# A nanobody against a Vibrio phage tail assembly chaperone-like protein

The nanobody covered a helical face of its target, a phage tail assembly chaperone-like domain-containing protein from Vibrio, together with loops near both ends of the chain. This surface mixed aliphatic and aromatic side chains with polar and charged ones.

Target sequence: MDKEFNYNNLNPECELILIRESRKPLLIEADYLVNIALDNGVDIAPYRQYRQKLRDITQTYTTLKDVVWPQKPSLQPSL

Starting nanobody: DVQLVESGGGLVQPGGSLRLSCVASGFSLSDSLTGWVRQAPGKGLEWVSYILSSGITLYADSVEGRFAISRDNAKNTLYLQMNRLKPEDTAVYYCAKEYIKKDGNIITLKFIAGQGTQVTVSS

Structure prediction before any mutation:
């Protein structure tokens, strides 16, 4: 069941911990996408850029509800 | 199929204790960010406690020192021990699990919750 949550503010340290926790599965997938792009010999730059945006997310955002997650690149190769 | 079923609510006097349970199915608690939220009458949802996949616990300031979140991975069950209950703790308590909604390439963070269990603290 989907519920919209209006987060009560936690202290800033707790918010950063939550952002990092939510990021973990996205980083795992991002590493996988980079590896697949390398194995297929396609342009890896979009996948590396996505991964880097995820790595840098806590430089831009300090509150979990405000995070705008970077858009995942498609797997179609570039010509 | 993800499900969360809360239980253990009831009527209790101020200063009393209750233990809430949440049986999870369709996912493993050790793989997810889960926790408890509550909704007092006429109010919005308030996060009470989180437990990270690593086992680290976080609490709202209003409950820290009185409430304890825990999980039993063998039973896939999340608990909230509530001590020194106050009338302001009166609410419907929900067990919640984070999930990542993907709409094409767009990623949105959402939470799934159960139906809730009523806690009433009244003299």
């Amino acid at each position: 069941m989907d519920k919209e949550f209006n987060y009560n503010n936690l202290n800033p340290e707790c918010e950063l911990i939550l952002i990092r926790e939510s990021r973990k599965p996205l980083l795992i997938e991002a590493d996988y996408l980079v590896n697949i792009a390398l194995d297929n010999g396609v342009d890896i730059a979009p996948y590396r850029q996505y991964r880097q945006k995820l790595r840098d997310i806590t430089q831009t955002y300090t509150t979990l509800k405000d995070v705008v997650w970077p858009q995942k690149p498609s797997l179609q190769p570039s010509l | 199929d993800v499900q969360l079923v809360e239980s253990g609510g009831g009527l209790v006097q101020p200063g009393g204790s209750l233990r809430l349970s949440c049986v999870a199915s369709g996912f493993s608690l050790s793989d997810s960010l889960t926790g408890w939220v509550r909704q007092a009458p006429g109010k919005g949802l308030e996060w009470v406690s989180y437990i990270l996949s690593s086992g680290i616990t976080l609490y709202a300031d209003s409950v820290e020192g009185r409430f304890a979140i825990s999980r039993d991975n063998a039973k896939n069950t999340l608990y909230l021990q509530m001590n020194r209950l106050k009338p302001e703790d009166t609410a419907v308590y929900y067990c919640a699990k984070e999930y990542i909604k993907k709409d094409g390439n767009i990623i949105t963070l959402k939470f799934i919750a159960g139906q809730g269990t009523q806690v009433t603290v009244s003299s």

Residues are numbered sequentially along each chain, not by an antibody scheme. At the start, binder Leu33, Tyr50, Leu52 and Leu58 lay along the target from Leu10 to Glu21. The binder's long third loop crossed target Ser22 and Leu26 to reach Trp69 and Lys72, while its framework met target Phe5. Every structure and binding outcome here was predicted by computer, and none was measured. Each step edited the running best, initially the starting nanobody.

1. Asn105 to Gly with Phe111 to Tyr presumably made the nanobody a better binder than the start. Glycine kept the backbone hydrogen bond to target Lys72 but gave up asparagine's other contacts with Gln71 and Lys72. Tyrosine stayed against target Phe5, though not Tyr7 in this model, and binder Ile107 gained contact with target Tyr50. These shifts did not clearly explain the gain. Both edits were carried forward.

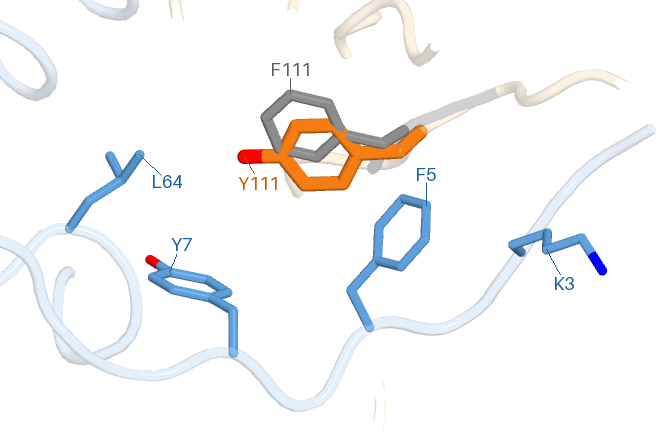
Phe111 to Tyr, with the old side chain gray, the new one orange, and target Lys3, Phe5, Tyr7 and Leu64 blue. Dashes in these pictures mark polar contacts in a single prediction; a bond that most other predictions lack is treated as absent in the text.

2. Glu98 to Lys with Ile107 to Leu was predicted to be a strongly affinity-reducing change. Glu98 had hydrogen-bonded to target Ser22, and Ile107 had rested against target Leu26, Tyr50 and Trp69. The variant could not be placed reliably, so the charge reversal and the altered branching both remained possible causes.

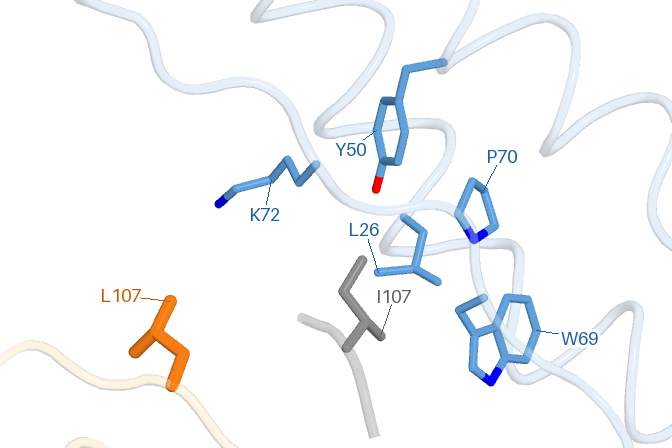
Ile107 to Leu, overlaid on the earlier pose, beside target Leu26, Tyr50 and Trp69.

3. The variant with Tyr99 to Lys and Gly104 to Gln engaged the target far less strongly in the model than the running best did, and its position was uncertain. Tyr99 had no consistent target contact in the running best, while the Gly104 backbone had hydrogen-bonded to target Gln71. Either residue may have helped shape the loop.

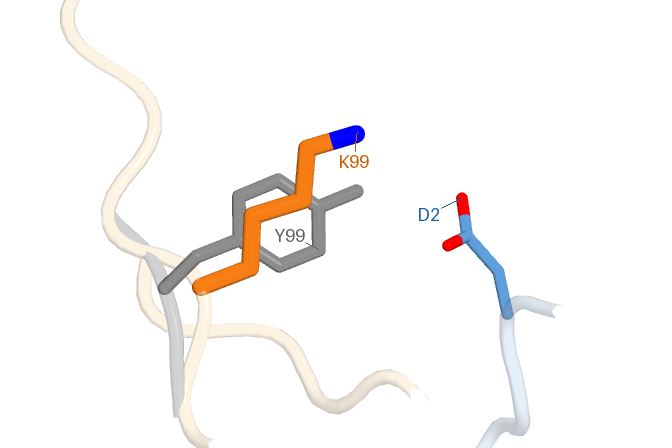
Tyr99 to Lys, overlaid on the earlier pose, near target Asp2.

4. The variant with Ile100 to Asp and Ile107 to Asn was expected to bind far less avidly than the running best. The isoleucines had together covered target Pro25, Leu26, Tyr50 and Trp69, and without them no convincing complex formed. Polar groups are costly to strip of water, and this largely nonpolar patch probably offered little in return.

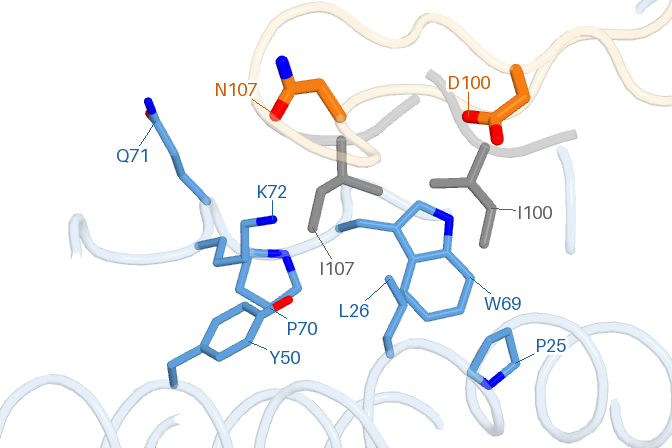
Ile100 to Asp and Ile107 to Asn, with target Pro25, Leu26, Tyr50 and Trp69.

5. Following Leu52 to Phe and Leu58 to Trp, the nanobody was predicted to bind much less tightly. Leu52 had leaned on target Glu21, and Leu58 on target Cys14, Ile17 and Leu18. The larger rings may not have fitted against the helix, although there was no dependable structure to show it.

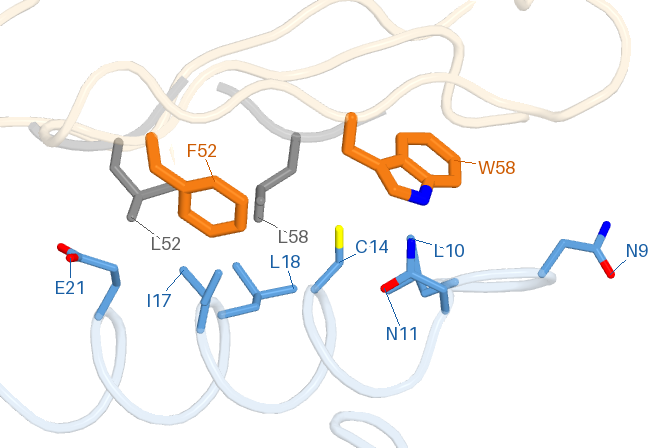
Leu52 to Phe and Leu58 to Trp, with target Cys14, Ile17, Leu18 and Glu21.

6. Lys110 to Thr with Ile112 to Trp seemed to diminish computed affinity sharply, leaving the binding mode unresolved. Threonine could not reproduce lysine's salt bridge to target Glu4, and tryptophan added bulk where isoleucine had only grazed target Met1 and Asp2. Either could have been responsible.

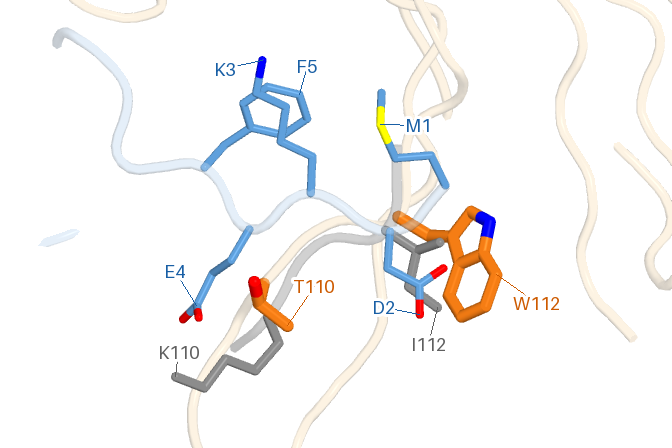
Lys110 to Thr and Ile112 to Trp, beside target Met1 through Phe5.

7. In predicted binding, Leu29 to Ile with Lys102 to Asp made the nanobody far superior to the running best. Position 29 had no persistent target contact with either residue. Lys102 had formed a salt bridge with target Glu29 while sitting near the like charge of target Lys72. Aspartate reversed that arrangement, pairing with Lys72 while lying near Glu29. This exchange was the likelier source of the gain, though it was not tested alone. Both edits were carried forward.

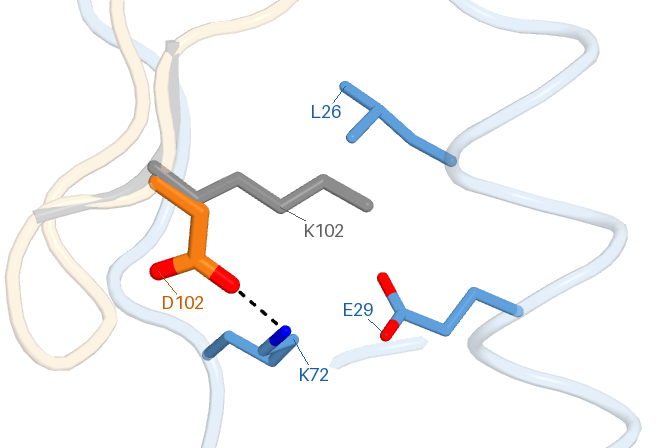
Lys102 to Asp, with target Leu26, Glu29 and Lys72.

8. Leu52 to His with Tyr111 to Glu was, by calculation, a severely affinity-reducing change that gave no trustworthy complex. Leu52 had touched target Glu21. In the current running best, Tyr111 lay against target Phe5 and Tyr7 and hydrogen-bonded to the latter, so a carboxylate was plausibly a poor substitute for its ring.

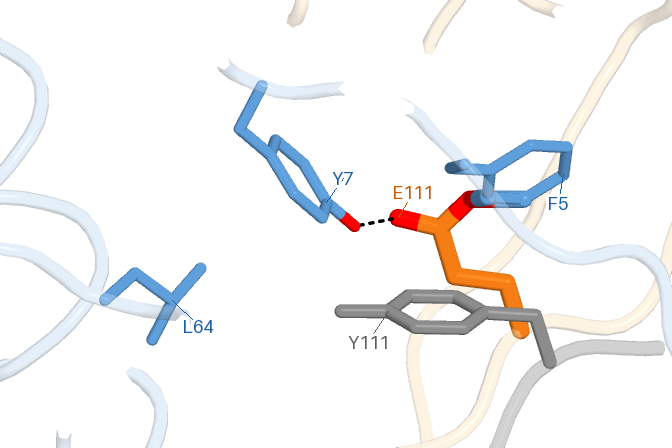
Tyr111 to Glu, with target Phe5, Tyr7 and Leu64.

9. The variant with Leu52 to Ala and Ile107 to Tyr was modelled as engaging the target far less strongly than the running best, with no settled orientation. Alanine may have been too short to reach target Glu21, and tyrosine too large for isoleucine's place on target Leu26 and Trp69.

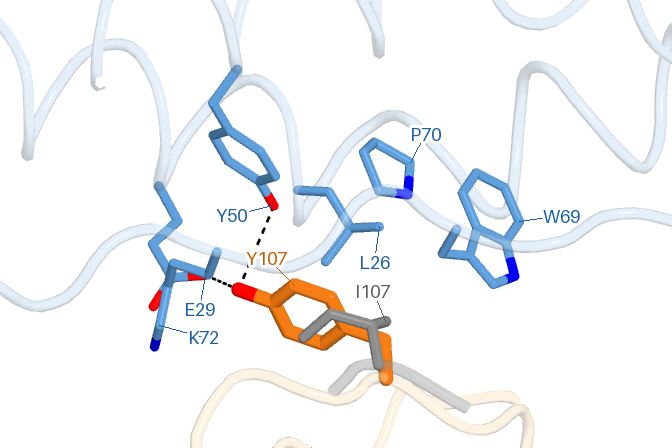
Ile107 to Tyr, with target Leu26, Glu29, Tyr50 and Trp69.

10. The variant with Leu109 to Lys and Tyr111 to Phe was expected to bind less avidly than the running best. Leu109 had contacted target Ser22, Leu64 and Trp69. Lysine hydrogen-bonded to Ser22 and lay along Leu26 and Trp69, but left Leu64. Phenylalanine kept both aromatic contacts without the hydrogen bond to target Tyr7, and binder Glu46 lost its bond to target Asn9. New contacts, including a hydrogen bond from binder Tyr94 to target Lys3, apparently did not compensate.

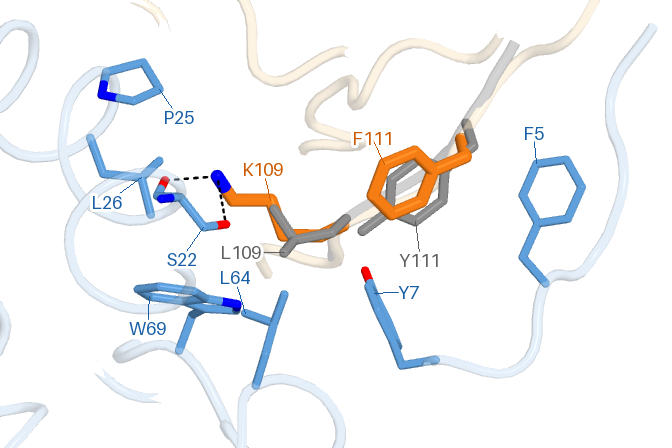
Leu109 to Lys and Tyr111 to Phe, with target Phe5, Tyr7, Ser22, Leu64 and Trp69.

11. Following Leu58 to Phe and Ile100 to Phe, the nanobody was predicted to bind less tightly. Phe58 retained target Cys14 and Ile17 but lost Leu18. Phe100 spread beyond target Pro25 and Leu26 onto Ser22 and Trp69, both of which binder Leu109 relinquished. The larger ring thus appeared to gain surface at a neighbor's expense.

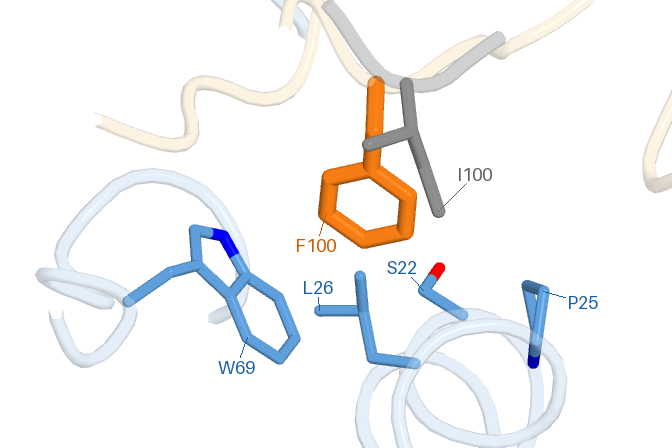
Ile100 to Phe, with target Ser22, Pro25, Leu26 and Trp69.

12. Ile107 to Trp with Leu109 to Phe seemed to diminish modelled affinity greatly. Tryptophan kept target Leu26 and Trp69, reached Glu29 and Lys72, and hydrogen-bonded to target Tyr50, while Phe109 traded target Leu64 for Leu26. Farther away, binder Glu46, Trp47 and Tyr50 lost their respective contacts with target Asn9, Phe5 and Leu10. The added bulk may have shifted the whole nanobody.

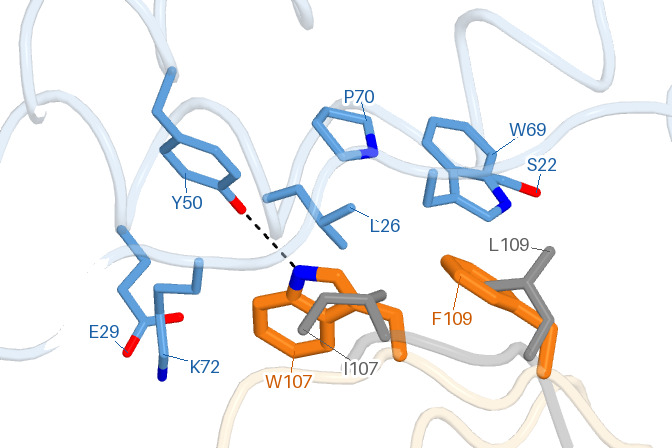
Ile107 to Trp and Leu109 to Phe, with target Ser22, Leu26, Tyr50 and Trp69.

13. Leu58 to Trp with Ile107 to Tyr presumably made the binder far inferior to the running best, and no credible complex emerged. Rings replaced the aliphatic side chains on two target patches, one around Ile17 and the other at Leu26 and Trp69. Each edit had already accompanied a large decline with a different partner, consistent with a poor fit.

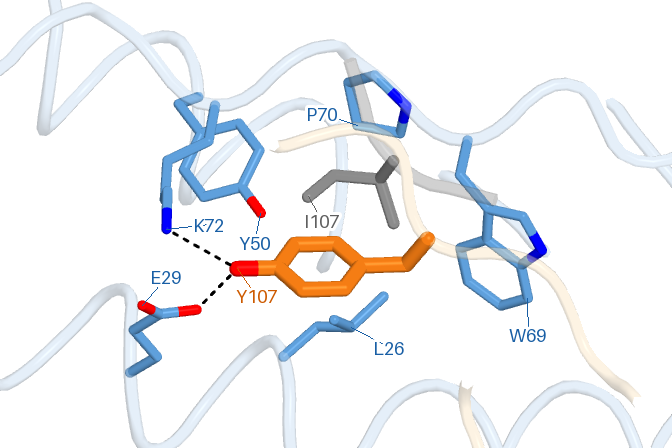
Ile107 to Tyr, with target Leu26, Trp69, Pro70 and Lys72.

14. Glu98 to Ser with Gly105 to Gln was computed to be a strongly affinity-reducing change, with the nanobody's placement left in doubt. Serine may have fallen short of target Ser22, glutamate's hydrogen-bond partner. Glutamine may have disturbed the backbone bond to target Lys72, although asparagine had made that bond too, so it did not require glycine.

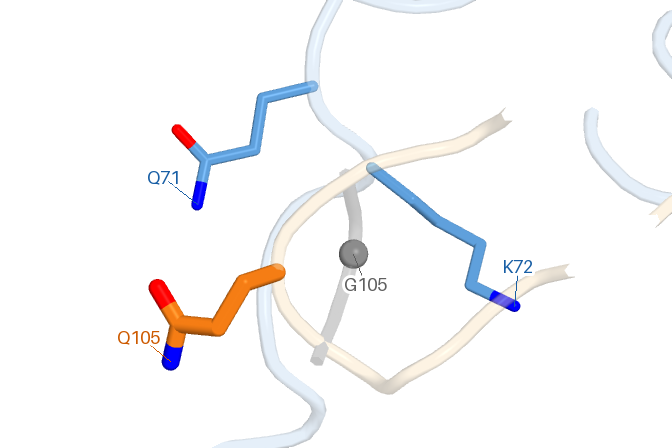
Gly105 to Gln, with target Gln71 and Lys72.

15. The variant with Ser54 to Lys and Ile100 to Met engaged the target about as strongly in the model as the running best did. Ser54 had brushed target Glu21, whereas lysine approached the like charge of target Lys24. Methionine kept target Leu26, left Pro25, and took over Ser22 and Trp69 from binder Leu109. A flexible nonpolar chain seemed tolerable here, but neither edit was kept.

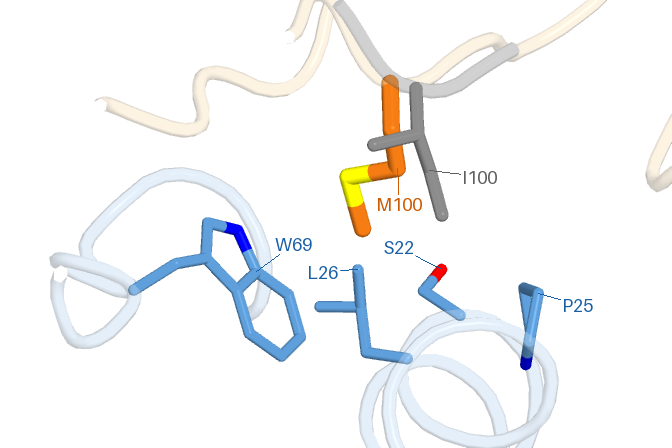
Ile100 to Met, with target Ser22, Pro25, Leu26 and Trp69.

16. The variant with Leu52 to His and Ile107 to Trp was expected to bind far less avidly than the running best. Leucine had met target Glu21, and isoleucine target Leu26 and Trp69, but their replacements could not be located with confidence. As before, the original aliphatic shapes may have fitted better.

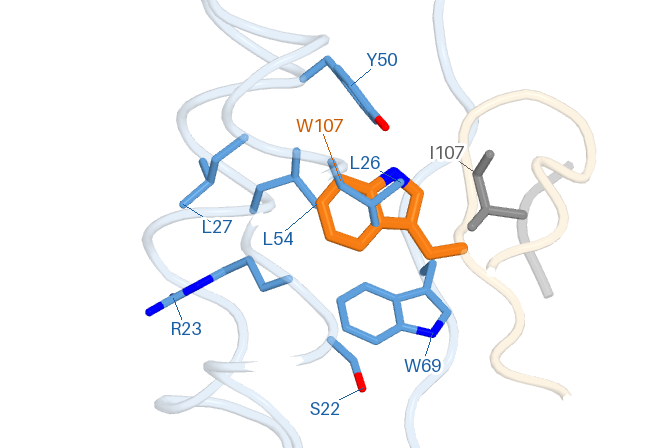
Ile107 to Trp, overlaid on the earlier pose, among target Leu26, Tyr50 and Trp69.

17. Following Tyr59 to Thr and Asp102 to Ser, the nanobody was predicted to bind less tightly. Both residues at position 59 only skimmed target Leu10. Serine removed the like charge near target Glu29 but reduced the salt bridge with target Lys72 to a hydrogen bond. This suggested that the charge pair mattered, although binder Glu46 also lost its bond to target Asn9.

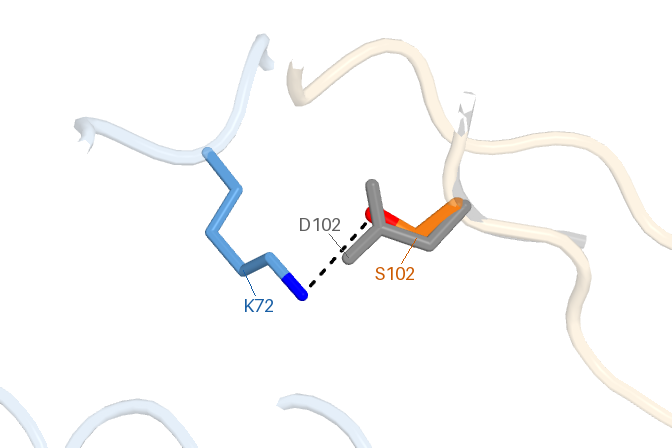
Asp102 to Ser, with target Lys72.

The best design overall came from step 7 and carried Leu29 to Ile, Lys102 to Asp, Asn105 to Gly and Phe111 to Tyr. It was predicted to bind far better than the start, and its interface was modelled with moderate confidence.

Final nanobody: DVQLVESGGGLVQPGGSLRLSCVASGFSISDSLTGWVRQAPGKGLEWVSYILSSGITLYADSVEGRFAISRDNAKNTLYLQMNRLKPEDTAVYYCAKEYIKDDGGIITLKYIAGQGTQVTVSS

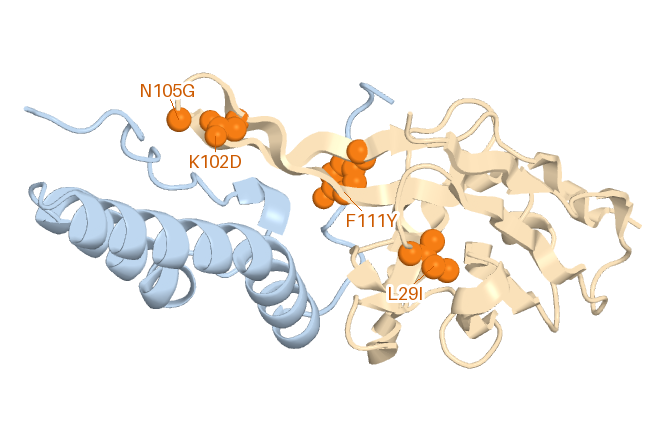
The final complex, with the target pale blue, the binder pale orange, and side chains that differ from the start as orange spheres.

Because edits came in pairs, the preferences of single positions remained inferences. The predictions favored medium-sized aliphatic side chains on the binder: Leu52 and Leu58 along the target helix from Cys14 to Glu21, and Ile100 (or perhaps Met), Ile107 and Leu109 over target Pro25, Leu26, Leu64 and Trp69. Around these, they favored binder Asp102 and the Gly105 backbone for target Lys72, Glu98 for target Ser22, and Tyr111 for target Phe5 and Tyr7. They weighed against aromatic bulk or polar groups at the aliphatic positions, even when new contacts appeared. Above all, they favored keeping binder Leu52 and Ile107, since every variant that replaced either fared far worse.